# Varying a minibinder against Trypanosoma riboflavin kinase

The target is riboflavin kinase from Trypanosoma.

Target sequence: MRQTGSFQPFFLRGKVVHGKGRGGSQLGFPTANIGLDKDVMECLQPYKNLVVYGWGTVSQVPGKERESFGPYPFAASIGFNMQFDEKTLTVEPYFLHEFGWDFYGAVVKIIVLGEIRSMGSFHSLQALVDTIKSDVQFTRDMLQKPQLQEFSRHSLFESPSSTIPYFEDLPDE

Starting binder: MNKLIKAFRSLAYKPPFEALRTFDNLMGDPDFKKEYDELSDADRKEVNRYIKKFKDARKEIYSQ

Folding the sequences together gives this model.
Amino acid sequence: MRQTGSFQPFFLRGKVVHGKGRGGSQLGFPTANIGLDKDVMECLQPYKNLVVYGWGTVSQVPGKERESFGPYPFAASIGFNMQFDEKTLTVEPYFLHEFGWDFYGAVVKIIVLGEIRSMGSFHSLQALVDTIKSDVQFTRDMLQKPQLQEFSRHSLFESPSSTIPYFEDLPDE
Amino acid sequence: MNKLIKAFRSLAYKPPFEALRTFDNLMGDPDFKKEYDELSDADRKEVNRYIKKFKDARKEIYSQ
Repeated sequence: MRQTGSFQPFFLRGKVVHGKGRGGSQLGFPTANIGLDKDVMECLQPYKNLVVYGWGTVSQVPGKERESFGPYPFAASIGFNMQFDEKTLTVEPYFLHEFGWDFYGAVVKIIVLGEIRSMGSFHSLQALVDTIKSDVQFTRDMLQKPQLQEFSRHSLFESPSSTIPYFEDLPDE
Repeated sequence: MNKLIKAFRSLAYKPPFEALRTFDNLMGDPDFKKEYDELSDADRKEVNRYIKKFKDARKEIYSQ
């Protein structure tokens, strides 16, 4: 019997851009999103409202001589910004690596391997922090599995490409 | 209301990793010291609790 609803892994490449919240909040809090276009956003629709995990790299960092950093574990939310058009899907990755610097304008490449949970609302600081810790632990635990650890060496992290942003389904399983 | 306490209180209603990124941005905001120094004692204690919680979470994220 074949299972339905299994997660379809994918590769996403894009430039790191400022999130739209910067221009619309009283304090202008910038976020770091992967820049998308309409075609890539359409490919991402099946993943909306999910928190996901996988492996990712950062390359072409302005001001850095090193070409590429990673791969590192990451978690990301894939969702709509309530302050903007509901058709404006965003991907906000959080790498489980402390860079010590921002990387706006850099190229991010991620291989998304699975779902952690659906996005949710939190109404206390403790619940929020507990969820962050749980998501991080889940991501690290999953990525230590041999079949998922192999993706950290995937050739797509090193492949050259002039197409950006870019989305590609990966082979299931 | 002081802008800093308002910003910190809003963190609890953001998606978790957006909240963590926003926290990092607040800590690096050039106006942080000015706004922090203007807080009442009660509000400063509240902001300090947020700072401790998020710093502890960040430390746990990168301790691996």

Nothing here was measured experimentally; all structures and binding effects are computational predictions.

## 1. Positions 17 and 60

The first variant changes the binder's F to Y at position 17 and E to D at position 60. F17, on helix 2, lies against the target's A75, Y94, D135 and V136, while E60, on helix 4, touches its K133.

Our calculations indicate that the pair disfavors complex formation, so the starting design remains the incumbent. Y17 hydrogen-bonds to D135 but loses V136, and D60 forms a salt bridge with K133. The hydroxyl may not repay the cost of entering a largely nonpolar site.

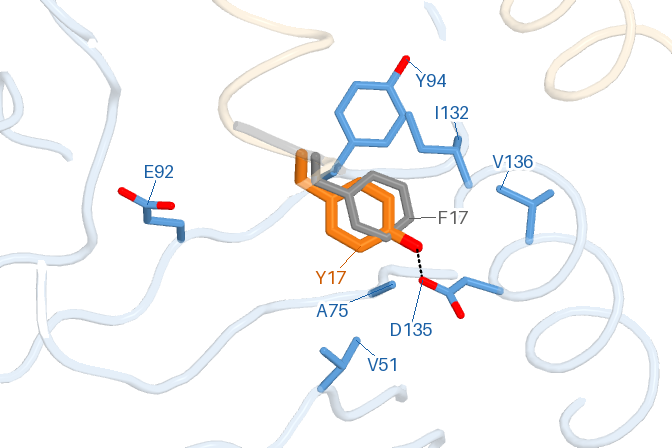
F to Y at position 17 beside target A75, Y94, D135 and V136, with the old side chain gray, the new one orange and target residues blue. Dashes in these pictures mark polar contacts in a single prediction; the text goes by what most predictions agree on, which may be fewer bonds.

## 2. Positions 60 and 61

Next come E to W at position 60 and I to Q at position 61. Beside E60's contact with target K133, I61 rests on target L96 and V136 and hydrogen-bonds through its backbone to R140.

With these changes, the target is predicted to find the binder a far looser partner. No reliable pose emerges, so any explanation is tentative: glutamine may be too polar for that patch, or tryptophan too bulky next door.

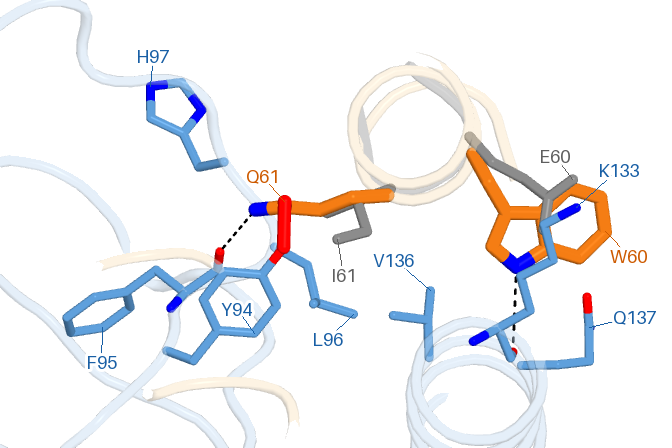
I to Q at position 61 and E to W at position 60, near target L96, K133 and V136.

## 3. Positions 16 and 20

This variant takes P to G at position 16 and L to R at position 20. P16 meets the target's F122, L128, T131 and I132, and L20 meets its Y94 and I132.

The computed strength of binding shrinks sharply, and the binder cannot be placed with confidence. Glycine removes packing surface and can loosen a helix, while arginine brings charge into a hydrophobic contact; either could be responsible.

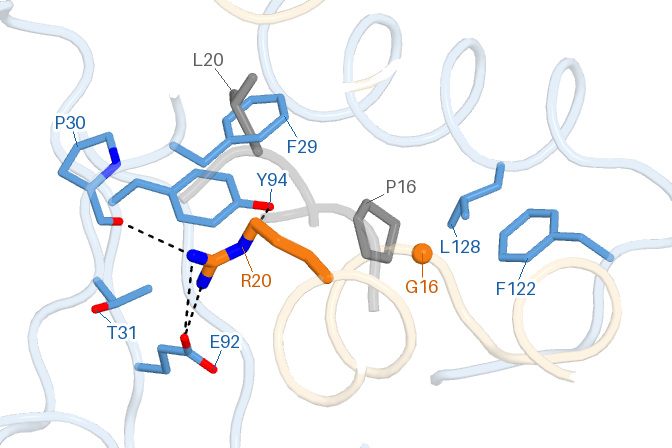
P to G at position 16 and L to R at position 20, near target Y94, F122 and L128.

## 4. Positions 7 and 64

Here we have A to M at position 7 and Q to E at position 64. A7 only grazes the target's L27, and the terminal Q64 leans on its R140.

The calculations find the pair roughly neutral toward complex formation, and the incumbent stays. M7 reaches L27 as the binder's K3 lets go of it, which looks like an even trade. E64 forms a salt bridge with R140, probably worth little at a flexible chain end.

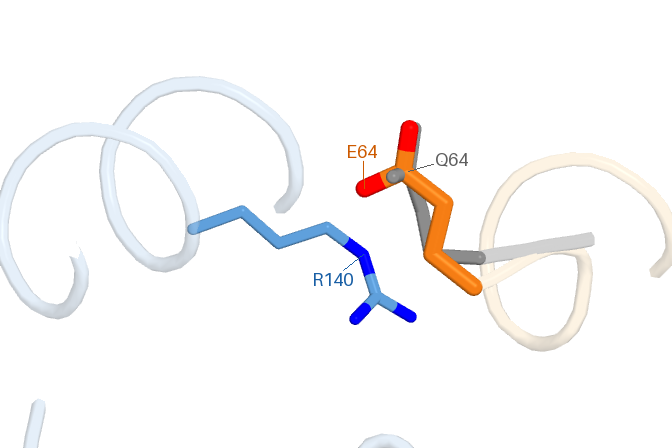
Q to E at position 64, beside target R140.

## 5. Positions 12 and 35

The changes are A to L at position 12 and E to L at position 35. A12 brushes the target from F122 to L125 and at L128, and E35 has no consistent contact.

The target is expected to find this variant a tighter partner, and it becomes the incumbent. L12 settles against target L125 and L35 against target L27, while the binder's R21 picks up Y94. Both leucines plausibly cover underused hydrophobic surface, though their contributions cannot be separated.

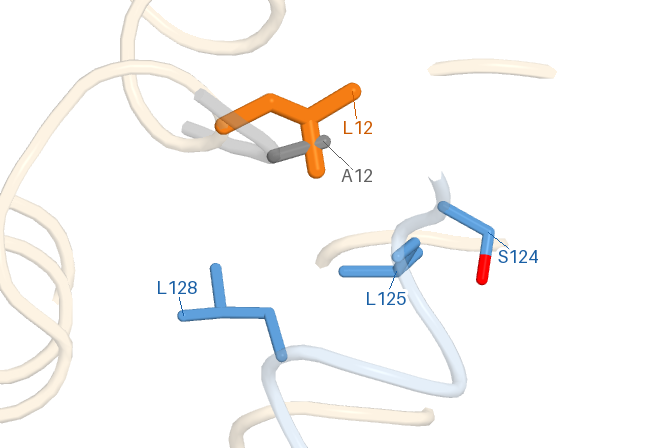
A to L at position 12, with target S124, L125 and L128.

## 6. Positions 15 and 54

Now P goes to I at position 15 and F to Y at position 54. P15, in the loop before helix 2, touches target M119, and F54 touches target L125.

Predicted binding weakens greatly. Y54 keeps L125, but I15 moves to target S77 and the whole pose shifts, costing the binder's R21 its contacts with E92 and Y94. Proline may have been holding the loop in shape, although the added hydroxyl could also contribute.

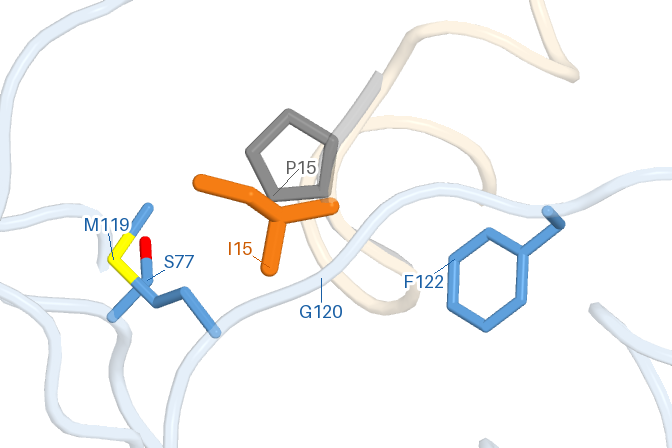
P to I at position 15, with target S77, M119 and F122.

## 7. Positions 25 and 61

This variant has N to R at position 25 and I to L at position 61. N25 touches target G28 and hydrogen-bonds to the backbone of P30; I61 sits on target L96 and V136.

Our calculations indicate that the changes disfavor the complex. R25 trades its backbone bond for contact with target F29 and a salt bridge to D102. L61 keeps V136 and the backbone bond to R140, but leaves L96 for Y94 and I132. Side-chain shape may matter here as well as hydrophobicity.

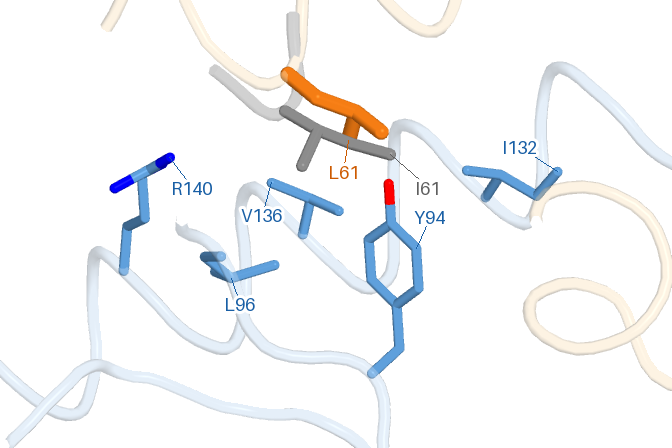
I to L at position 61, among target Y94, L96, I132 and V136.

## 8. Positions 19 and 29

Next are A to G at position 19 and D to A at position 29. A19 just reaches target L128, and D29, in a binder loop, lies against target L27.

The modelled target finds this binder a looser partner. G19 makes no lasting contact, A29 moves to target F29, and the binder's R21 loses Y94. The contacts offer no clear explanation, but glycine may destabilize helix 2.

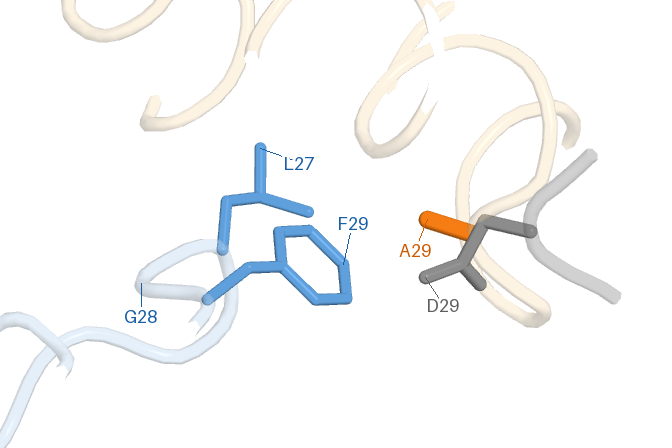
D to A at position 29, beside target L27, G28 and F29.

## 9. Positions 21 and 62

The changes are R to W at position 21 and Y to I at position 62. R21 touches the target's T31, A32 and Y94, pairs with E92 and hydrogen-bonds to the P93 backbone. Y62 hydrogen-bonds to target Y94 and lies across it, L96, H97 and E98.

The predicted strength of binding falls. W21 retains only T31 and A32, and I62 only E98. Tryptophan cannot supply arginine's charge, and isoleucine probably lacks the ring's reach.

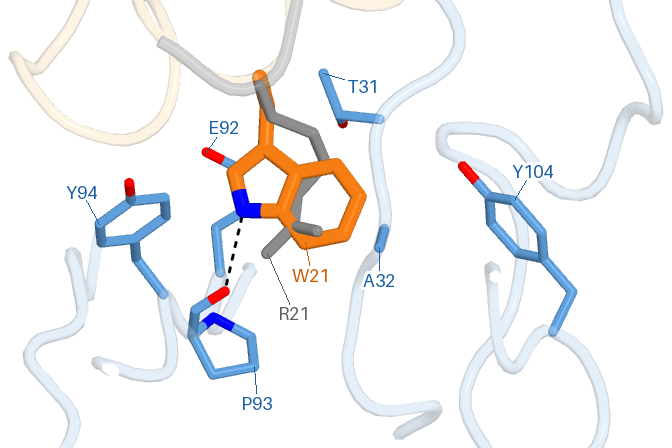
R to W at position 21, with target T31, A32, E92 and Y94.

## 10. Positions 57 and 62

Here A becomes V at position 57 and Y becomes F at position 62. A57 falls just short of the target's helical V129, I132 and K133, while Y62 spans its Y94, L96, H97 and E98.

The calculations indicate that this pair favors complex formation, making it the new incumbent. V57 now fits against those helical residues, apparently filling a small gap. F62 gives up the hydrogen bond to Y94 but keeps the ring contacts, and the binder's F17 gains target V51 and I132.

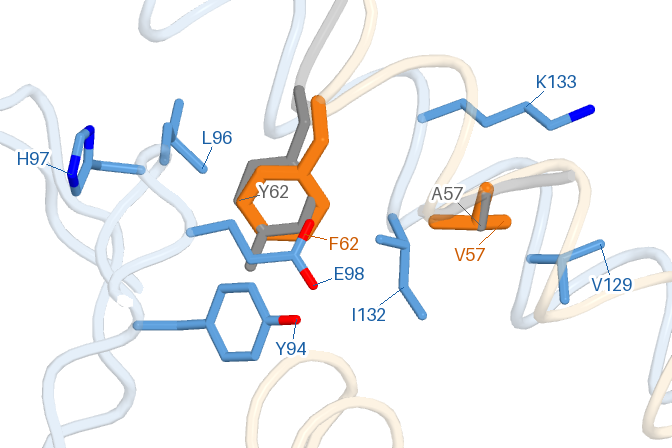
Y to F at position 62 and A to V at position 57, with target Y94, L96, V129 and I132.

## 11. Positions 49 and 62

This variant carries R to F at position 49 and F to H at position 62. R49 scarcely meets target L125, and F62 covers target Y94, L96, H97 and E98.

The target is predicted to hold this partner more loosely. F49 reaches L125, and H62 hydrogen-bonds to Y94 and E98, but both H62 and the binder's I61 lose L96. Polar bonds seem a poor exchange for covering that leucine.

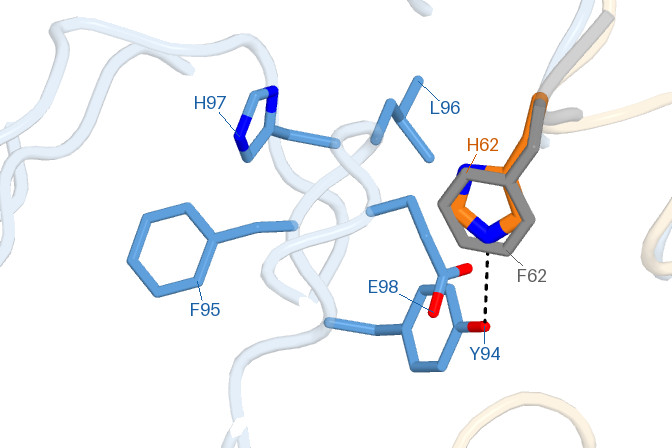
F to H at position 62, with target Y94, L96, H97 and E98.

## 12. Positions 20 and 61

Next we have L to Y at position 20 and I to K at position 61. L20 contacts target Y94 and I132, and I61 contacts target L96 and V136.

Computed binding drops steeply, with no trustworthy pose. Tyrosine may crowd its site, and lysine puts a positive charge on a nonpolar patch near target K133 and R140.

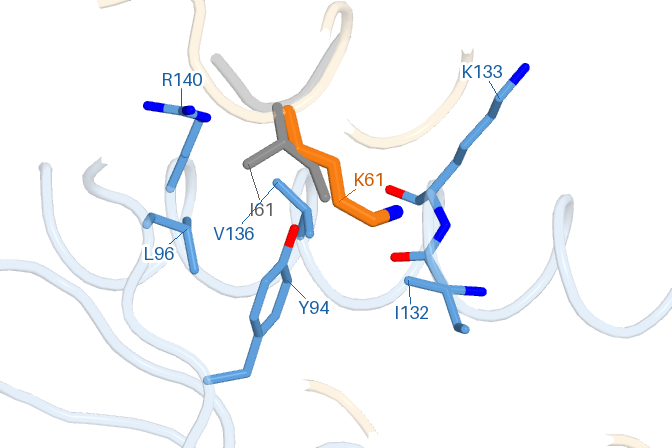
I to K at position 61, near target L96, K133, V136 and R140.

## 13. Positions 16 and 62

The changes are P to A at position 16 and F to Y at position 62. P16 touches target F122, L128 and I132, and F62 lies along the target from Y94 to E98.

Our calculations show little effect on complex formation, so the incumbent stands. A16 loses L128, but the binder's A19 and F54 take it up. Y62 restores the hydrogen bond to Y94. Unless the changes offset each other, the hydroxyl matters little, which would point to V57 as the source of the gain in variant 10.

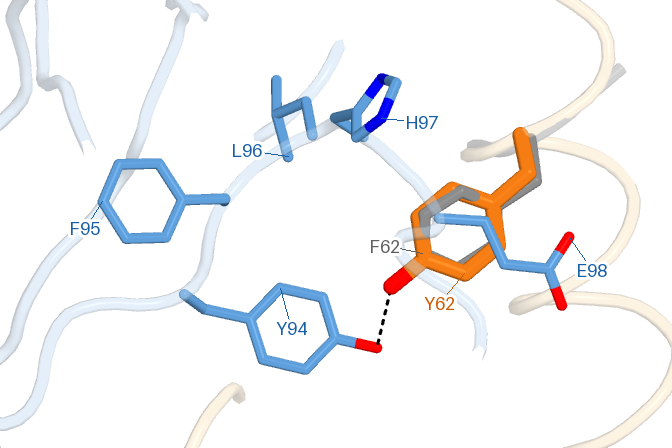
F to Y at position 62, with target Y94, L96, H97 and E98.

## 14. Positions 17 and 62

Now F goes to A at position 17 and F to W at position 62. F17 is surrounded by target V51, A75, Y94, I132, D135 and V136, and F62 touches target Y94, L96, H97 and E98.

The target is expected to find this a much looser partner. A17 keeps only A75 and Y94, probably leaving a cavity. W62 loses Y94, as does the binder's D24, and I61 comes off L96, so the larger ring may also disturb its neighbors.

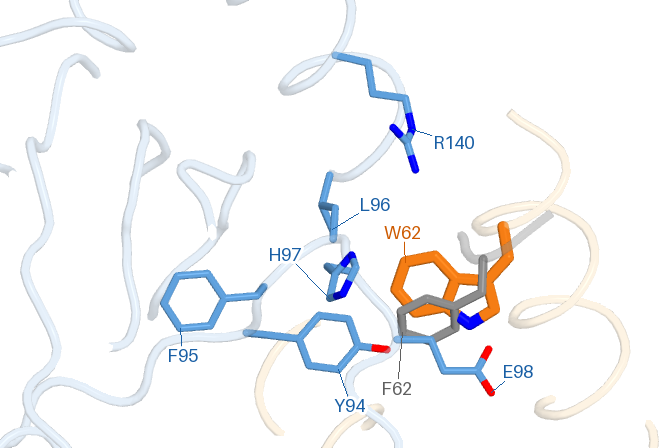
F to W at position 62, with target Y94, L96, H97 and E98.

## 15. Positions 16 and 24

This variant combines P to A at position 16 with D to E at position 24. P16 lies against target F122, L128 and I132, and D24 hydrogen-bonds to target Y94.

The predicted strength of binding grows, and this variant becomes the incumbent. E24 keeps the hydrogen bond and also rests against Y94, while the binder's A19 again takes over L128 from position 16. Since A16 brought no evident gain in variant 13, glutamate's extra reach is the likelier cause, though it is not tested alone.

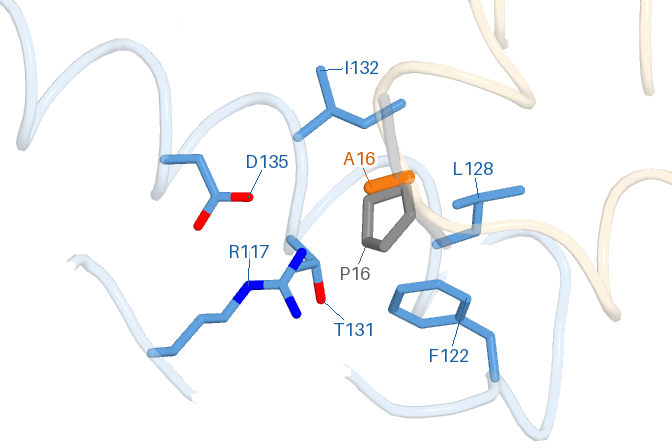
P to A at position 16, with target F122, L128 and I132.

## 16. Positions 25 and 60

Here the changes are N to F at position 25 and E to D at position 60. N25 touches target F29 and hydrogen-bonds to the P30 backbone; E60 lies along target K133 and forms a salt bridge with it.

The calculations rate the pair about neutral, leaving the incumbent in place. F25 keeps F29 but loses the hydrogen bond, and D60 retains just the salt bridge. This apparent tolerance of D60 suggests that Y17 was the liability in variant 1.

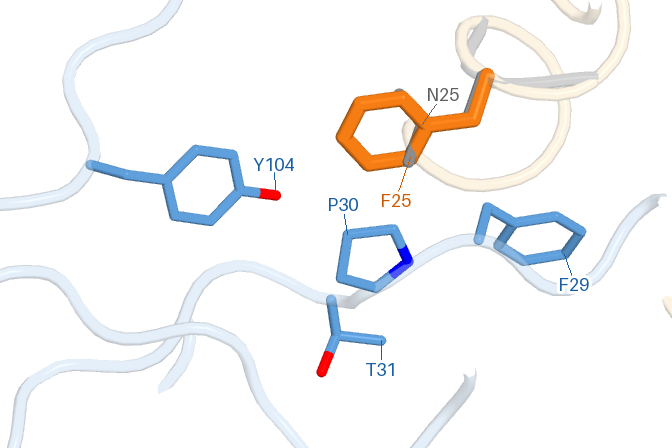
N to F at position 25, with target F29, P30 and T31.

## What the target wants

The best design is variant 15, which carries L12, A16, E24, L35, V57 and F62 and is predicted to bind far better than the start, with a confidently modelled interface.

Final binder: MNKLIKAFRSLLYKPAFEALRTFENLMGDPDFKKLYDELSDADRKEVNRYIKKFKDVRKEIFSQ

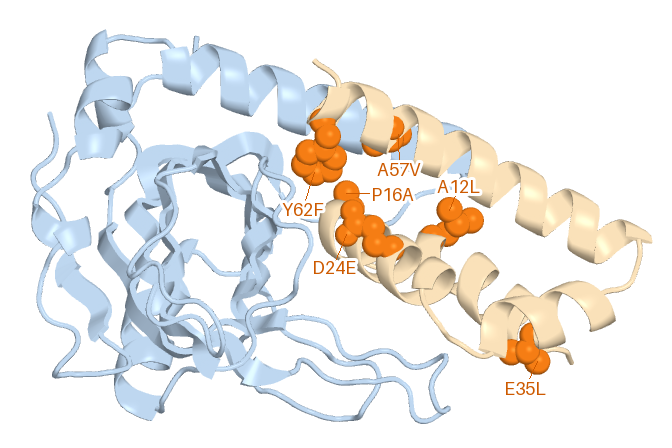
The whole final complex, with the target pale blue, the binder pale orange and side chains that differ from the start as orange spheres.

Because the changes come in pairs, preferences at individual positions are inferences. The predictions favor a hydrophobic core around the target's Y94, L96, I132 and V136, supplied by the binder's F17, L20, I61 and a six-membered aromatic ring, F or Y, at position 62. They also favor modest nonpolar additions where contact is thin: L12 against target L125, L35 against target L27, and V57 against the helix bearing V129 and I132.

Among the binder's polar residues, the predictions favor E24 reaching target Y94, and keeping R21. Position 16 accepts alanine or proline, and position 60 seems to accept either acid opposite target K133. Proline is best retained at position 15, and phenylalanine at position 54.

The predictions argue against glycine in helix 2, charged or polar side chains at positions 20 and 61, and resizing the rings at 17 and 62. No new salt bridge or hydrogen bond here appears to make up for lost hydrophobic packing.